# Designing a minibinder against a fungal BolA-like protein

The site on this BolA-like protein from Agaricomycetes incertae sedis poses a problem of mixed chemistry. Its helices, strands and loops set hydrophobic side chains among polar ones, so a binder has to cover greasy surface while replacing the hydrogen bonds that any buried polar group loses to water.

Target sequence: MPVSQPDLEAALRNALPIDHLEILDTSSGCGQNYAVVIVSSAFEGKMTLARHRMINELLKDQISQMHAFSQKSYTPKQWETEEAKRKAAAEMKEELKTTVAESDPPASTS

Starting 66-residue minibinder: MRLYYVRFDKDSALVAKEPGGRYVFARYDGDDDEIAEMITFNSPEAFVEFLRANGLDDYPYLRRLR

A model of the two together, with the target as the first chain:
């Protein structure tokens, strides 16, 4: 039986404080591959490898039912930096899209 | 646990076979020795397919992980 996104979320929220959580089915909705972004104050003072081992242990039953499980772990402070990067990238993409839509072409001959 | 260091293009990664038989791919982003992403594969087949999708399946050292 494929692992459901609500099952992953419930397992994580029951086990540690979650400040932000993203879960994406990377197997086109088949439930075979998941990627998660976990933001938790429980990661403070832990090296990234220790964080990943903790999560793998918490989710070992769920991971055993998948083909692949990708994780990224952040403290709330580290997440602020990542969130800023995402916003900057999203703003650049939208700015380019808007520019193309409004000034296509600049009409140097008209 | 056996660890192998992989370098490719602009990234680097560690590849490990855990005692439970799972394969791990840990990608670094190059800052402060932080692992940017860790991927756990439940079977050798899933791991090899990931390597193919990313052009990493021709590395000779990976065959020794079997």
């Amino acid at each position: 039986m494929p692992v459901s996104q609500p099952d992953l979320e419930a397992a994580l929220r029951n086990a540690l404080p979650i400040d932000h959580l993203e879960i994406l089915d990377t197997s086109s909705g088949c439930g075979q591959n998941y990627a998660v972004v976990i933001v938790s104050s429980a990661f403070e003072g832990k090296m990234t490898l220790a964080r990943h081992r903790m999560i793998n242990e918490l989710l070992k039953d769920q991971i055993s039912q998948m083909h692949a499980f990708s994780q990224k772990s952040y403290t709330p402070k580290q997440w602020e930096t990542e969130e800023a990067k995402r916003k900057a990238a999203a703003e650049m993409k939208e700015e380019l899209k808007t520019t193309v839509a409004e000034s296509d072409p600049p009409a140097s001959t008209s | 646990m056996r660890l192998y260091y992989v370098r490719f293009d602009k990234d680097s990664a560690l590849v490990a076979k855990e005692p439970g038989g799972r394969y791990v791919f840990a990608r670094y982003d190059g800052d402060d020795d932080e692992i940017a992403e860790m991927i756990t594969f439940n079977s050798p087949e899933a791991f090899v397919e990931f390597l193919r999708a990313n052009g990493l399946d021709d590395y000779p050292y990976l065959r020794r992980l079997r």

All structures and binding effects here are computed predictions, with nothing measured. Each trial mutates the binder and is compared with the baseline, the best design up to that point.

## Trial 1: T40L

T40 sits in the binder's fourth strand. The starting design has no reliable modelled placement on the target, so we cannot say what it touches. T40L on the binder sends predicted binding up.

The complex now takes shape, with L40 against target I63 and its backbone hydrogen-bonded to target F69. Leucine probably supplies a hydrophobic contact that the smaller, polar threonine cannot, helping the strands pair. This variant becomes the baseline.

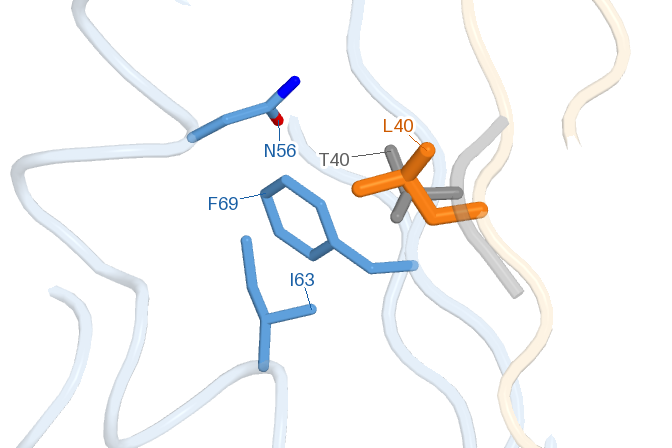
T40L near target N56, I63 and F69, with the old side chain gray, the new one orange and target residues blue. Only one of the repeated predictions is pictured each time, with dashes for its possible hydrogen bonds; some don't hold up in repeat predictions, and the text doesn't count them.

## Trial 2: M38Q

M38, in the same strand, lies against target H52 and pairs its backbone with target Q71. Binding-wise, the M38Q variant is predicted to be about unchanged.

Glutamine keeps these contacts and adds hydrogen bonds to target N56 and Q71, while binder I35 gains contact with target T48. However, binder S43 and A46 lose their hold on target H67. Gains and losses may cancel, and the baseline stays.

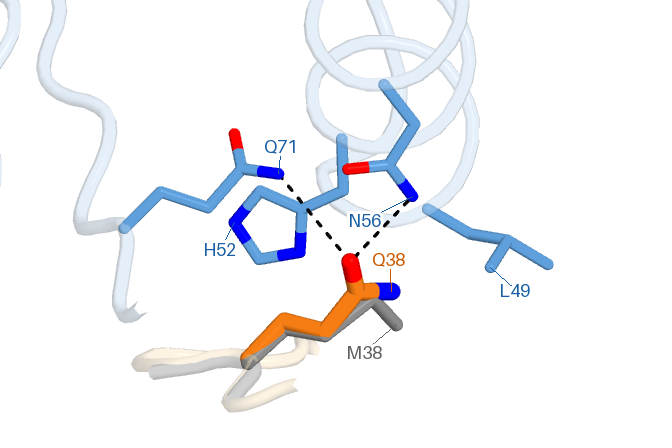
M38Q with target L49, H52, N56 and Q71.

## Trial 3: N42S

N42, in the loop after that strand, hydrogen-bonds to the backbone of target I63 and M66. It also rests against target H67 and pairs with it backbone to backbone. Following N42S, predicted binding is sharply reduced.

No dependable complex emerges. Serine can hydrogen-bond, but is probably too short to bridge the target backbone as the asparagine amide does.

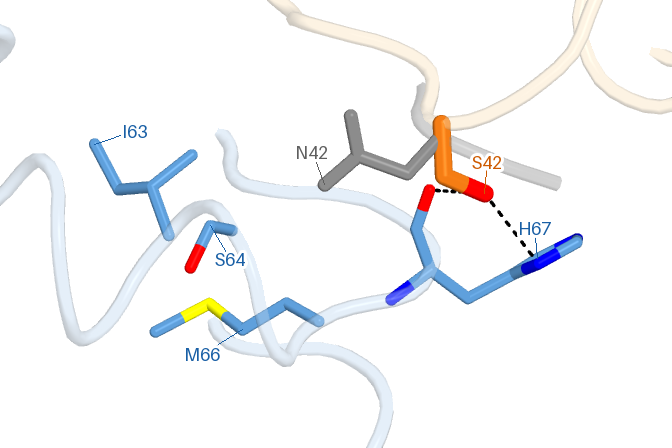
N42S with target I63, S64, M66 and H67.

## Trial 4: I35N

I35, in the loop before the fourth strand, contacts target L49 and H52, and its backbone hydrogen-bonds to target T48. The I35N variant's predicted engagement with the target fades badly.

Its placement becomes uncertain. A polar amide is presumably a poor substitute for a branched hydrocarbon against these helix side chains.

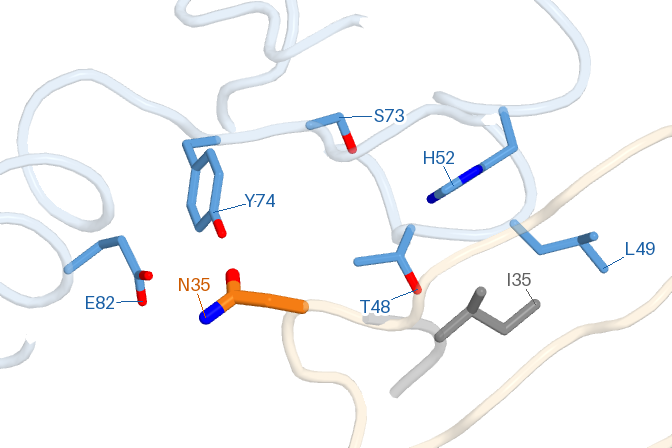
I35N laid onto the earlier design's pose, near target T48, L49 and H52.

## Trial 5: E37A

E37, in the fourth strand, hydrogen-bonds to target S70 and lies along target K72. With E37A on the binder, computed binding is far down.

There is no trustworthy arrangement to inspect. Alanine removes both the hydrogen-bond acceptor and a negative charge beside the lysine, and either loss could matter.

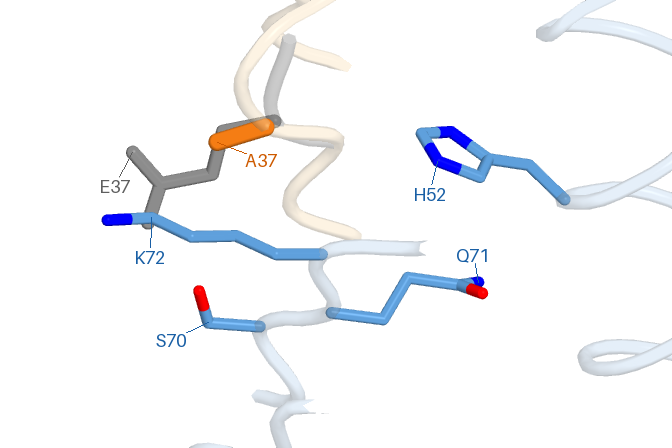
E37A with target H52, S70, Q71 and K72.

## Trial 6: I35T

This mutation puts threonine in place of the isoleucine that meets target T48, L49 and H52. Binding-wise, the I35T variant is predicted to be severely impaired.

Again the binder has no settled position. Threonine retains the beta branch, so branching alone seems insufficient, and isoleucine's larger nonpolar surface probably counts.

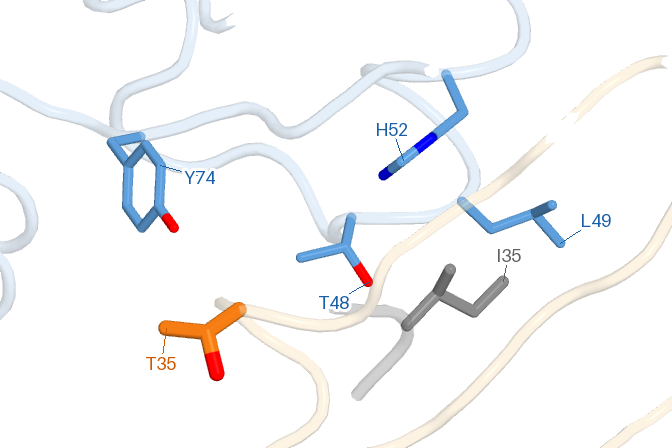
I35T laid onto the earlier design's pose, near target T48, L49, H52 and Y74.

## Trial 7: D29E and N42S

D29, in the binder's third strand, only grazes target K85, while N42 holds the backbone of target I63, M66 and H67. Following D29E with N42S, modelled binding is greatly reduced.

The pair yields no credible complex. N42S does this by itself, so we learn little about D29E except that it cannot compensate.

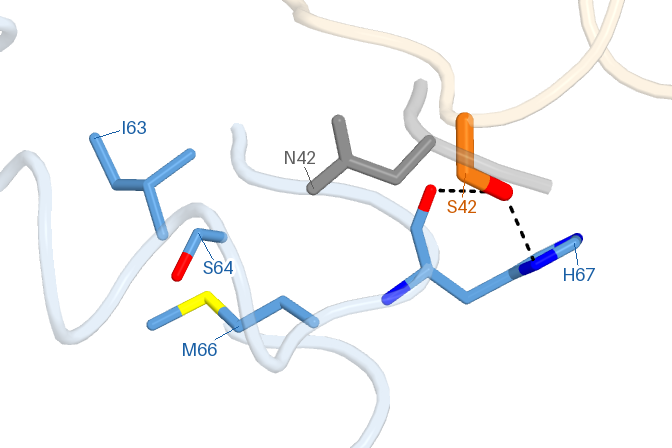
N42S in the double mutant, with target I63, S64, M66 and H67.

## Trial 8: F41W

F41, in the fourth strand, rests on target A68. The F41W variant's engagement with the target is expected to fade steeply.

The binder cannot be placed with confidence. Tryptophan is still aromatic, but its larger ring system may not fit where the strands come together.

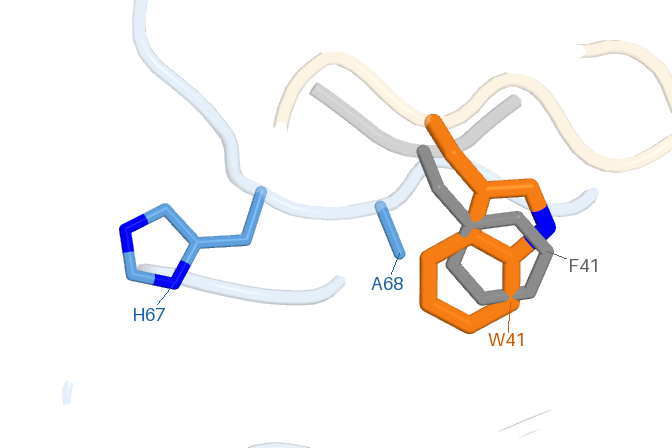
F41W with target H67 and A68.

## Trial 9: M38P

Here proline replaces the methionine that contacts target H52 and pairs with the backbone of target Q71. M38P on the binder takes predicted binding far below the baseline.

No convincing complex remains. Proline lacks a backbone NH and distorts strands, so it likely breaks the pairing that both methionine and glutamine support.

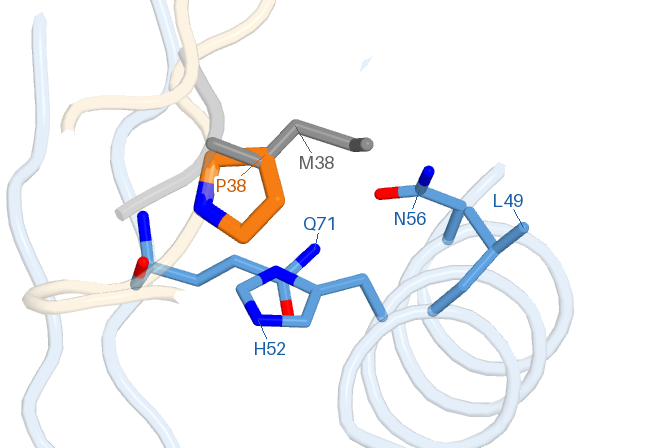
M38P laid onto the earlier design's pose, near target L49, H52, N56 and Q71.

## Trial 10: N42Y

Tyrosine replaces the asparagine that ties the binder's loop to target I63, M66 and H67. Binding-wise, the N42Y variant is heavily impaired in the prediction.

Its orientation is unresolved. With a smaller and a larger replacement both faring poorly, the position seems to need the particular reach and hydrogen-bonding geometry of asparagine.

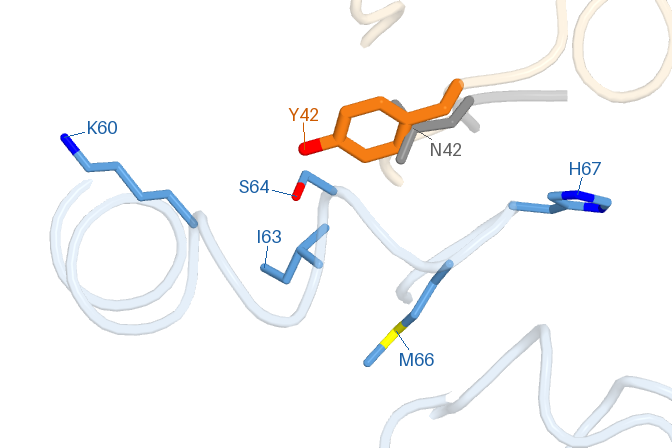
N42Y with target K60, I63, S64, M66 and H67.

## Trial 11: F41E

This mutation swaps the phenyl ring over target A68 for a carboxylate. Following F41E, computed binding is drastically reduced.

No reliable complex forms. An alanine methyl offers a charge nothing in return for lost water. Taken with F41W, this suggests that the position needs both hydrophobicity and the right size.

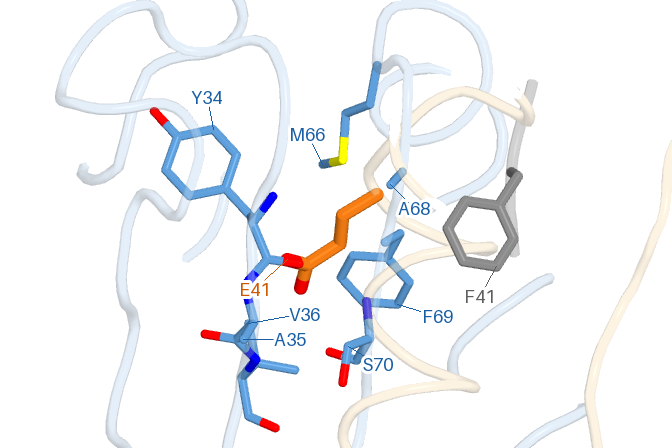
F41E laid onto the earlier design's pose, near target V36, A68, F69 and S70.

## Trial 12: M38Q and A46V

M38 contacts target H52 and Q71, and A46, in the binder's first helix, touches target H67. The double mutant's predicted engagement with the target intensifies.

Q38 keeps the H52 contact and backbone pairing, and adds hydrogen bonds to target N56 and Q71. V46 rests against target H67, a contact that position 46 loses with M38Q alone. The larger valine may secure that end of the interface, but it is not tested by itself, so the gain belongs to the pair. Both mutations join T40L in the baseline.

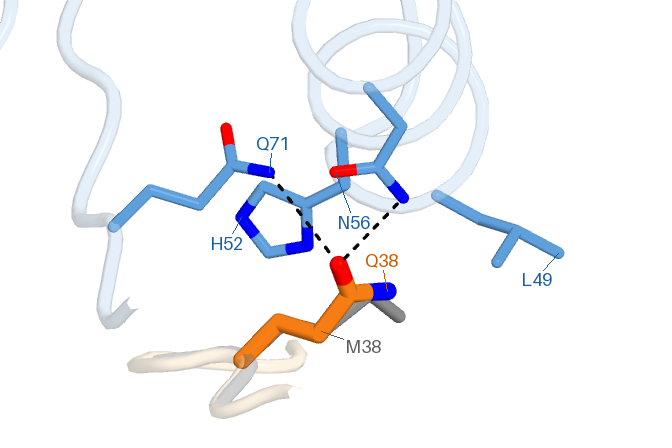
M38Q in the double mutant, with target L49, H52, N56 and Q71.

## Trial 13: I35M and E37N

In this baseline I35 leans on target H52, and E37 still engages target S70 and K72. With I35M and E37N on the binder, predicted binding is down sharply.

The binder's position is again indeterminate. Methionine changes the hydrophobic shape, while asparagine shortens the reach and removes the charge. Either could be responsible.

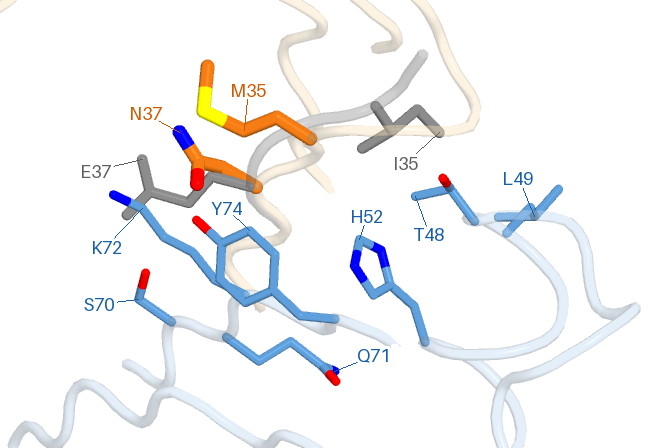
E37N and I35M with target T48, H52, S70 and K72.

## Trial 14: A36Q and Q38N

A36, early in the fourth strand, only brushes target Q71 and K72. Q38 contacts target H52 and hydrogen-bonds to target N56 and Q71. Binding-wise, the A36Q/Q38N variant is predicted to be impaired.

N38 retains the H52 contact and backbone pairing but loses the side-chain hydrogen bonds, probably for lack of length. Q36 makes only glancing contact with target H52, Q71 and K72. Binder R27 no longer sits near the like charge of target K72, but any relief is evidently insufficient. Neither mutation can be blamed alone, and the baseline stands.

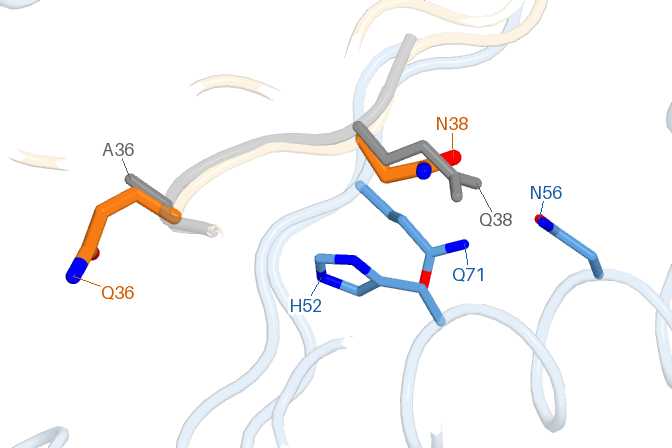
Q38N and A36Q with target H52, N56 and Q71.

## Trial 15: N42S

Serine is tried again, now alongside Q38 and V46, where N42 still hydrogen-bonds to the backbone of target I63, M66 and H67. Following N42S, modelled binding is strongly reduced.

Once more there is no dependable complex. The improved baseline apparently relies on this amide too.

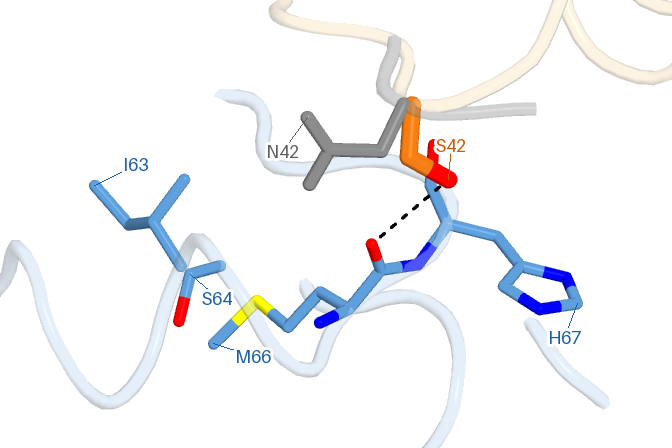
N42S with target I63, S64, M66 and H67.

## Trial 16: I35N

Asparagine also returns, replacing an I35 whose contact is now with target H52. The I35N variant's predicted engagement with the target fades, though less than in trial 4.

This time a complex persists. N35 leaves H52 and merely skims target Y74, E82 and K85. Binder E34 loses its hydrogen bond to target T48, while binder D33 gains one and A36 moves against T48. The loop appears to rearrange without making up for the isoleucine, so I35 stays.

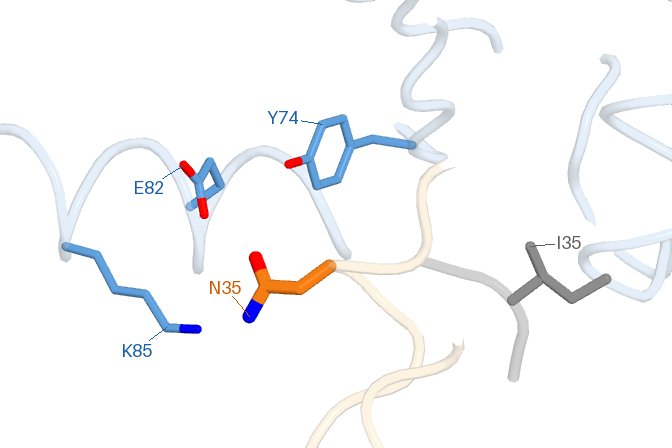
I35N with the old binder laid onto the new pose, near target Y74, E82 and K85.

## Trial 17: A36P

Proline replaces A36, which has only faint contact with target Q71 and K72. A36P on the binder sends computed binding far down.

P36 lies against target T48, and binder I35 shifts from target H52 to Y74 and Q78. Binder E34 loses its hydrogen bond to T48, and binder R27 is no longer close to target K72. Proline's restricted backbone probably redirects the loop, so even a residue with little contact can matter through its neighbors.

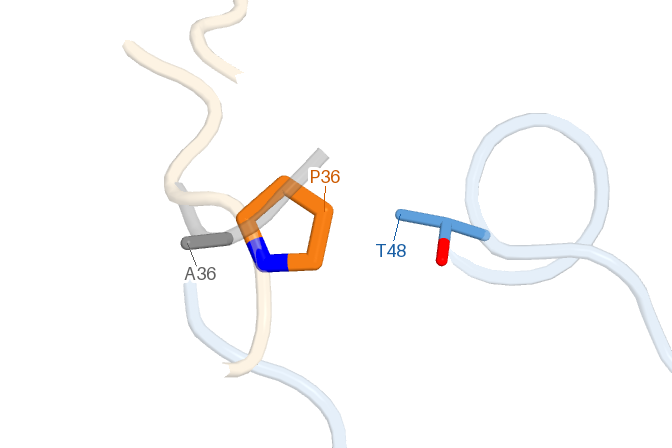
A36P with target T48.

## Trial 18: D29E

D29 has no persistent target contact in this baseline, and D29E now comes without N42S. Binding-wise, the D29E variant is predicted to be greatly improved.

E29 has no persistent contact either, and the only gain is binder E34 settling against target M47. An indirect effect on the loop is possible, but the contacts do not explain so large a change. This variant becomes the baseline.

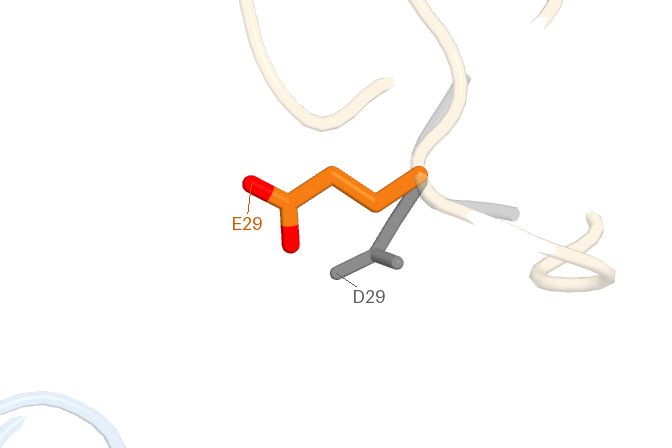
D29E, with no target residue close enough to be drawn.

## The resulting design

The best design carries D29E, M38Q, T40L and A46V. Its predicted binding is far better than that of the start, and its interface is modelled with confidence.

Final sequence: MRLYYVRFDKDSALVAKEPGGRYVFARYEGDDDEIAEQILFNSPEVFVEFLRANGLDDYPYLRRLR

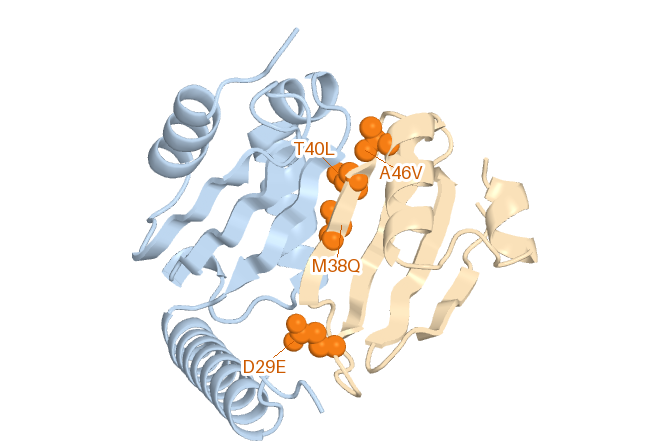
The whole final complex, with the target pale blue, the binder pale orange and side chains that differ from the start as orange spheres.

## What this target wants from a binder

The predictions favor a binder strand that pairs with the target's, with binder positions 38 and 40 bonding to the backbone of target Q71 and F69. Along it, they favor leucine at 40 against target I63, phenylalanine at 41 over target A68, and glutamate at 37 reaching target S70 and K72. Binder I39 also contacts target S70, but is untested.

At one end, the predictions consistently favor asparagine at 42 for the backbone of target I63 and M66, with binder S43 and V46 meeting target H67. Valine at 46 helps in company with glutamine at 38, which reaches target N56 and Q71. At the other end, they favor isoleucine at 35 against target H52, with binder E34 at target M47 and T48. Glutamate at 29 is favored for reasons that remain unclear.

The changes to avoid, on these predictions, are proline at 36 or 38, small polar residues at 35, alanine at 37, tryptophan or glutamate at 41, and serine or tyrosine at 42.